The target is a bacterial YraN family protein: MNMKNLYLYGKLFTEDFFTNMKNLGKITESIAEKFLIKNGYKILEKNYWLKRYGEIDIIAKKDKIYYFYEVKALKENSIFDPSIHYSSQKKKRLEKLVLYYTNKHNIDEYIRGLITIKIGKKIKIKKYENV

The starting binder is a nanobody, numbered sequentially along its chain: QVQLQESGGGLVQAGGSLRLSCAASGTISRIVRSGWYRQAPGKEREFVATINIFGDITYADSVKGRFTISRDNAKNTVYLQMNSLKPEDTAVYYCAVFIGGARSLRYWGQGTQVTVSS

All structures and binding outcomes here are computational predictions, not measurements.

## Mutant 1: I57S

The substitution I57S, in the binder's CDR2, leaves predicted affinity essentially unchanged. I57 only grazes target N103, and serine makes no lasting contact, so there seems to be little to lose here. The starting design is kept.

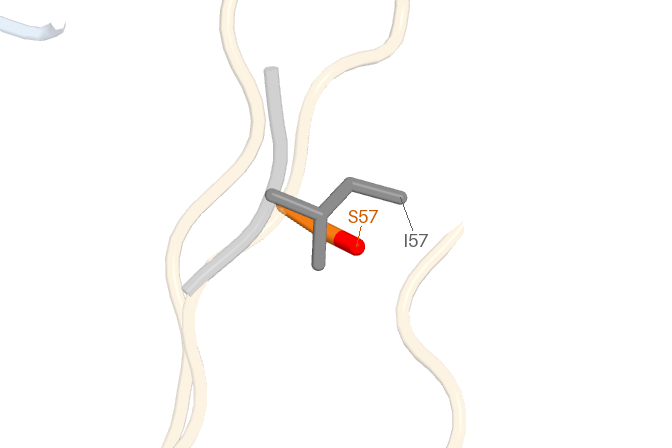
I57S, with the old binder laid onto the new pose: the old side chain is gray, the new one orange, and target residues, blue in the close-ups, are too distant to appear. Throughout, dashed lines are the polar contacts of just the one model drawn; the discussion ignores those that don't recur across predictions.

## Mutant 2: S104I

S104I, in CDR3, is predicted to impair binding severely. Binder S104 pairs backbone to backbone with target strand residue Y110, while its hydroxyl hydrogen-bonds to the backbone of target D108 and Y110. With isoleucine, the binder cannot be placed reliably. A bulky side chain probably does not fit where the two backbones run so close.

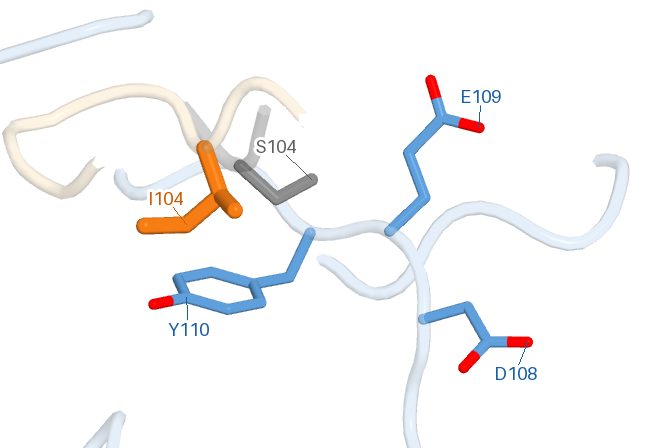
S104I beside target D108, E109 and Y110.

## Mutant 3: S104T

With S104T, predicted affinity holds steady. Threonine keeps the backbone pairing with target Y110 but loses serine's side-chain hydrogen bonds, while binder T50 gains packing against target N103. This suggests that the side-chain bonds are dispensable and that one extra methyl group is tolerated. The substitution is not carried forward.

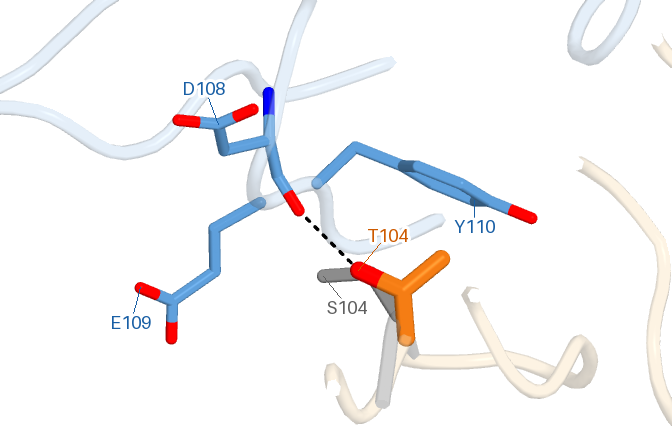
S104T with target D108, E109 and Y110.

## Mutant 4: F54Y and L105Y

When F54Y in CDR2 is combined with L105Y in CDR3, the modelled interface improves. Binder F54 lies against target helix residues K96 and L99. Tyrosine preserves that packing, and its hydroxyl adds a hydrogen bond to target E95. At binder position 105, neither residue makes steady contact. The new bond is a plausible explanation, although the paired substitutions cannot be credited separately. This mutant becomes the best design so far.

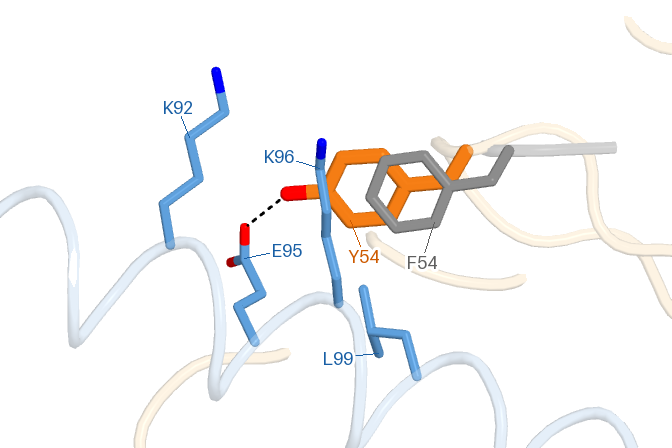
F54Y among target K92, E95, K96 and L99.

## Mutant 5: R33Y and F98E

With R33Y in CDR1 and F98E in CDR3, predicted affinity decreases sharply. Binder R33 rests against target N103 and hydrogen-bonds to the backbone of target I107, while binder F98 lies against target D108. The mutant has no dependable pose. Glutamate may be repelled by the aspartate, and tyrosine may fail to reproduce arginine's bond, but either change could be responsible.

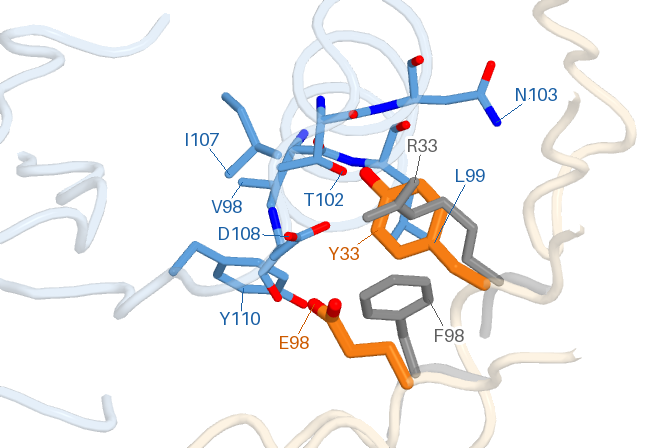
R33Y and F98E laid onto the earlier design's pose, near target T102, N103, I107 and D108.

## Mutant 6: G100I

G100I, in CDR3, makes the modelled interface deteriorate. Both residues only brush target Y110, and the losses appear next door. Binder G101 loses its backbone hydrogen bond to target Y110, and binder A102 loses its backbone pairing with target R112 and its contact with V131. Glycine probably permits a loop shape that the stiffer, branched isoleucine disfavors.

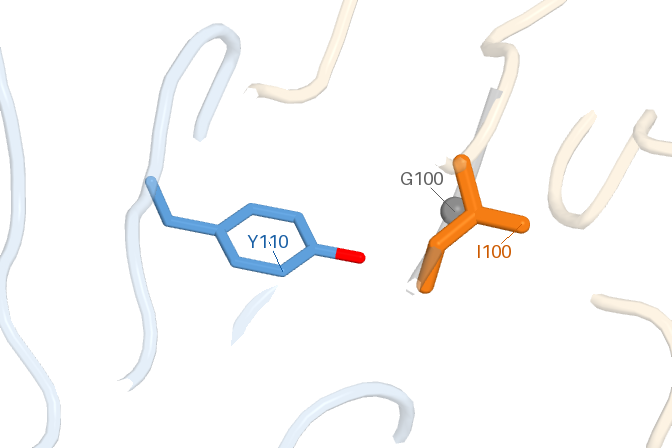
G100I next to target Y110.

## Mutant 7: N52P and D56F

Together, the CDR2 substitutions N52P and D56F are predicted to impair binding. Proline gives up asparagine's hydrogen bond to the backbone of target L99 and leans on target N103 instead. Binder position 56 keeps its backbone bond to N103, but its packing moves to target Y100.

Elsewhere, binder Y37 and Y54 lose their hydrogen bonds to target D108 and E95, respectively, and binder I53 leaves target L99. The loop may have shifted, though neither substitution can be singled out.

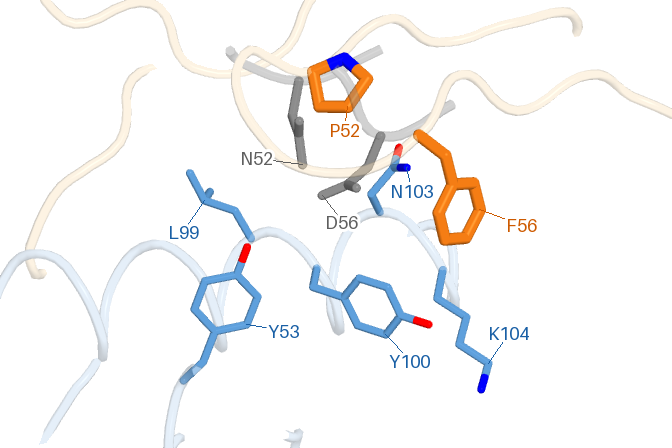
N52P and D56F with target L99, Y100, N103 and K104.

## Mutant 8: S104G

S104G increases predicted affinity. Glycine gives up serine's side-chain contacts but retains the backbone pairing with target Y110. Binder R103 now forms a salt bridge with target E109, binder Y37 settles against target N106, and the backbone of binder T50 bonds to target N103. Removing the side chain may let CDR3 sit more comfortably along the target strand. S104G joins F54Y and L105Y in the best design so far.

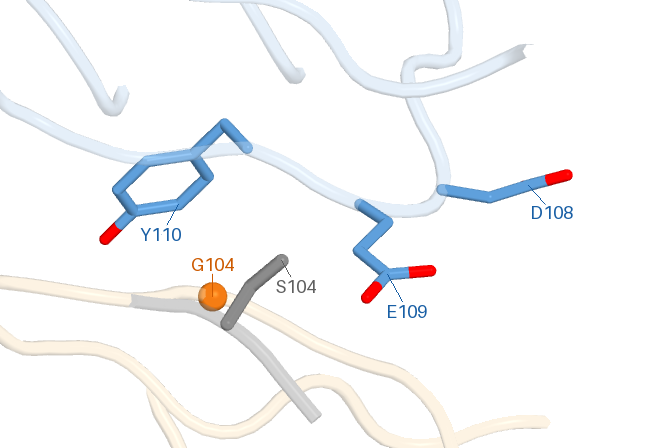
S104G alongside target D108, E109 and Y110.

## Mutant 9: G104S and Y105P

Combining G104S with Y105P produces a large decrease in predicted affinity. Beforehand, binder G104 pairs with target Y110, and binder Y105 only skims target D108 and E109. Afterward, no reliable pose emerges. Since serine at 104 is compatible with docking in earlier designs, proline is the likelier cause: its ring restricts the backbone and could distort the paired segment.

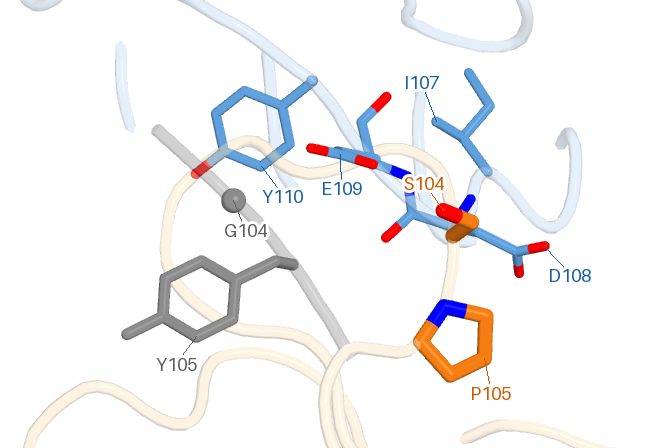
G104S and Y105P laid onto the earlier design's pose, beside target I107 through Y110.

## Mutant 10: A102G

A102G has no appreciable effect on predicted binding. Glycine keeps the backbone pairing with target R112 but loses alanine's contacts with target N130 and V131. Binder G101 also loses its bond to target Y110. These contacts appear expendable while the pairing survives. Alanine stays.

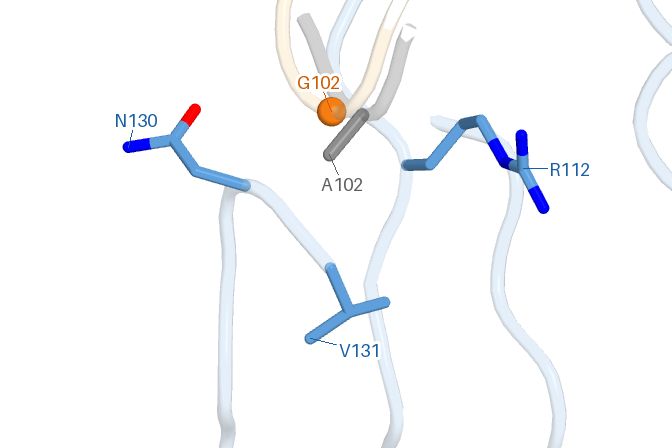
A102G near target R112, N130 and V131.

## Mutant 11: G104K and Y105W

With G104K and Y105W, the modelled interface deteriorates greatly. The changes fall where binder G104 pairs with target Y110 and binder Y105 lightly touches target D108 and E109. The new pose is too uncertain to assign contacts. Crowding by lysine would agree with the isoleucine result, but tryptophan may also contribute.

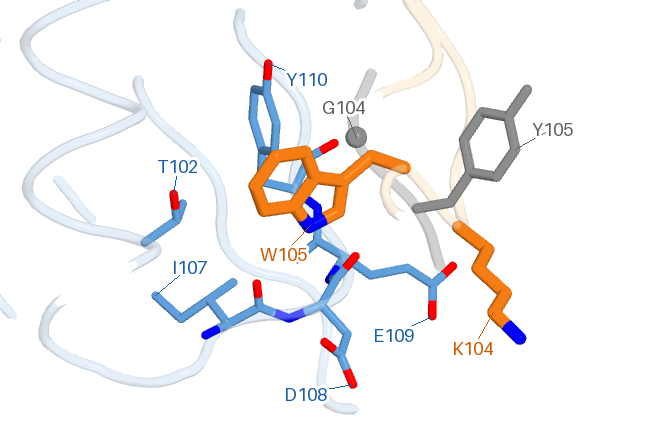
G104K and Y105W with target T102 and I107 through Y110.

## Mutant 12: R106F

Predicted affinity decreases steeply with R106F, in CDR3. Binder R106 lies against target D108 and forms a salt bridge with it, whereas the mutant finds no trustworthy binding position. Phenylalanine's side chain offers neither charge nor a hydrogen bond, and probably leaves the aspartate without a suitable partner.

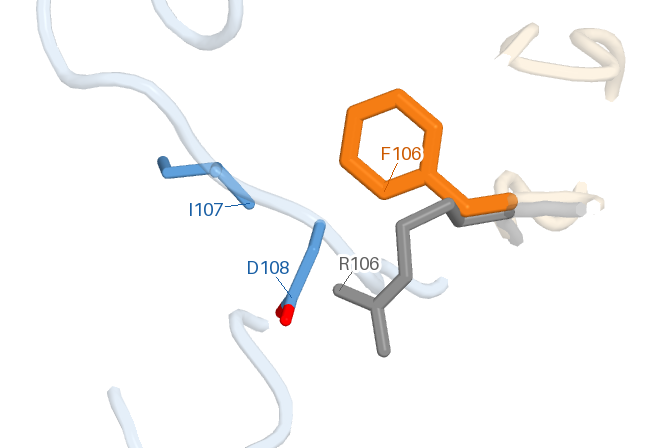
R106F beside target I107 and D108.

## Mutant 13: R106H

R106H leaves predicted affinity about level. The salt bridge disappears, but histidine stays against target D108 and hydrogen-bonds to it through both side chain and backbone. Nearby, binder R33 trades its bond to target I107 for one to T102, binder F98 gains contact with target T102 and Y110, and binder Y37 releases target N106. A polar partner for D108 thus seems sufficient, even without a salt bridge. Arginine is retained.

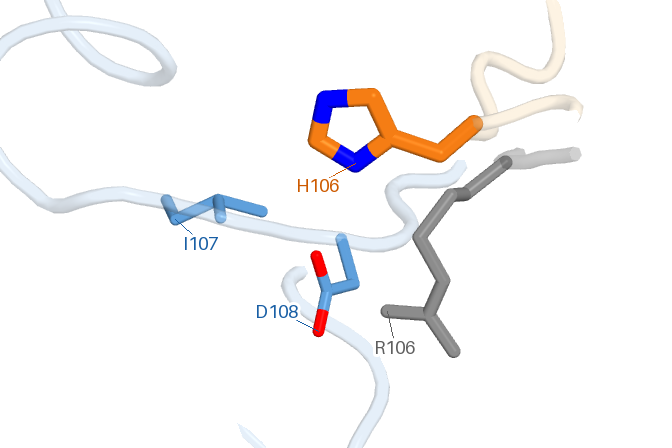
R106H beside target I107 and D108.

## Mutant 14: V32L

V32L, in CDR1, is predicted to improve binding. Valine touches only target L99, while the longer leucine also reaches E95 and Y110, spanning the target's helix and strand. Binder R30 gains a salt bridge with target E95, and binder R33 bonds to target T102 and the L99 backbone instead of I107. Better filling of this space apparently outweighs the loss of binder Y37's contacts with target N106. V32L is added to the best design so far.

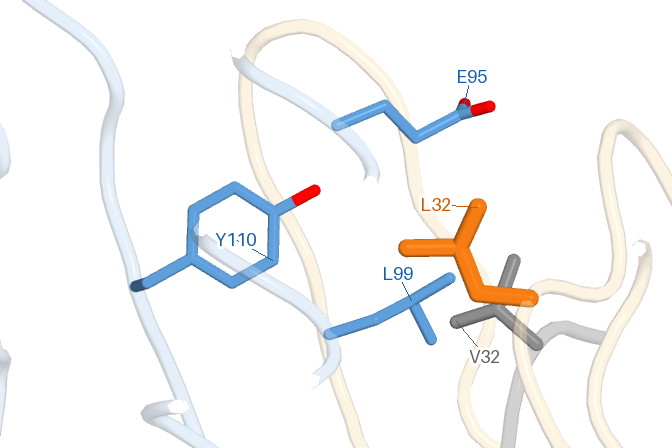
V32L among target E95, L99 and Y110.

## Mutant 15: G104E

G104E strongly decreases predicted affinity. Glutamate presses against target Y110, but the backbone pairing is gone. Binder L32 loses contact with target E95 and Y110, and binder F98 with target T102, although binder T50 gains a bond to target N103. A long side chain again seems to push CDR3 off the strand, and the nearby target acids D108 and E109 may add repulsion.

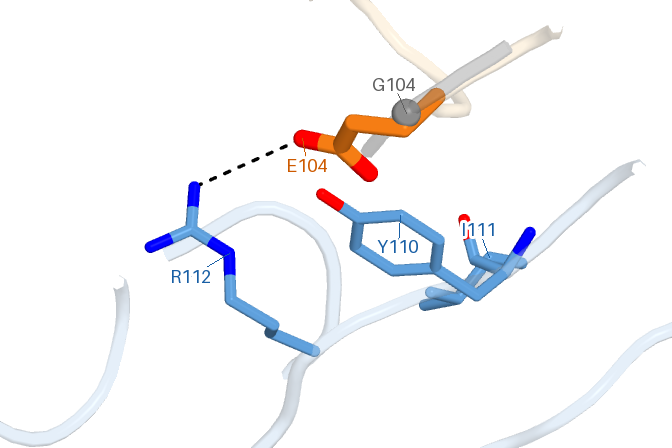
G104E with target Y110, I111 and R112.

## Mutant 16: R103I

The modelled interface is no better or worse with R103I. Isoleucine loses the salt bridge to target E109, stays against target I111 and reaches N130. Binder T50, A102 and W108 gain contacts with target N103, R112 and D108, respectively. These gains may offset the lost charge pair. The substitution is not adopted.

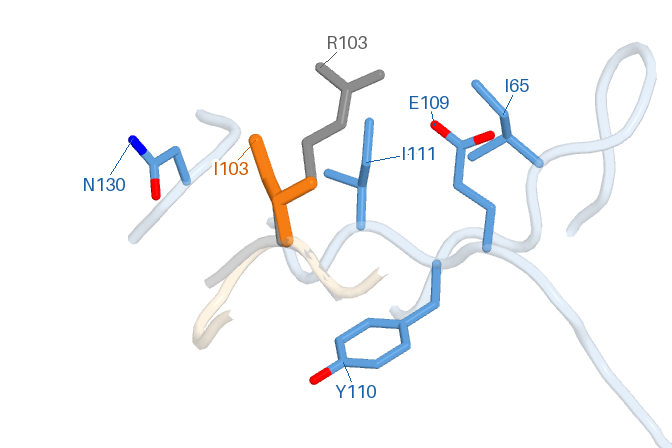
R103I near target I65, E109, I111 and N130.

## Mutant 17: N52R

N52R is predicted to impair binding. Both asparagine and arginine lie against target L99, but binder L32 loses its own contact with that residue. Binder Y54 also parts from target K92, and binder R106 from target N106. The longer arginine may crowd its neighbors on the helix, so asparagine stays.

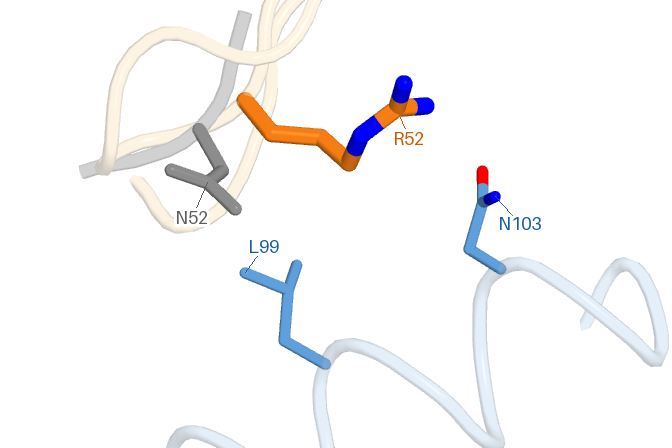
N52R next to target L99 and N103.

## The final design

The best design overall is mutant 14, which carries V32L, F54Y, S104G and L105Y. Its interface is modelled with confidence, and its predicted binding is far better than that of the starting nanobody.

Its sequence is: QVQLQESGGGLVQAGGSLRLSCAASGTISRILRSGWYRQAPGKEREFVATINIYGDITYADSVKGRFTISRDNAKNTVYLQMNSLKPEDTAVYYCAVFIGGARGYRYWGQGTQVTVSS

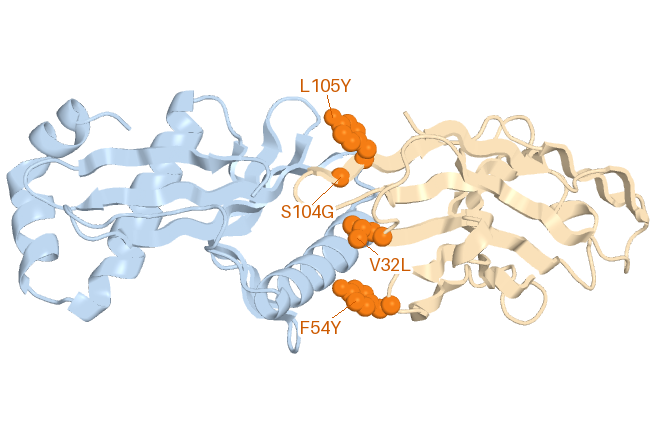
The final complex, with the target pale blue, the binder pale orange and the side chains that differ from the start as orange spheres.

## What this target wants

The predictions favor a CDR3 whose backbone pairs with the target's, joining binder positions 102, 104 and 106 to target R112, Y110 and D108. Position 104 should be small, with glycine preferred and serine or threonine tolerated. Position 106 needs a polar partner for target D108, such as arginine or histidine. Position 102 accepts alanine or glycine, and 103 arginine or isoleucine.

On the target helix, the models favor hydrophobic packing around L99, bordered by polar bonds to E95 and T102. Binder L32 and Y54 supply packing, while R30, R33 and the Y54 hydroxyl supply the bonds, though Y54's benefit is seen only together with Y105.

The predictions argue against bulky side chains at binder position 104, isoleucine at 100, phenylalanine at 106 and arginine at 52. Proline at 52 or 105 and replacement of R33 or F98 also look risky, although that evidence comes only from paired substitutions.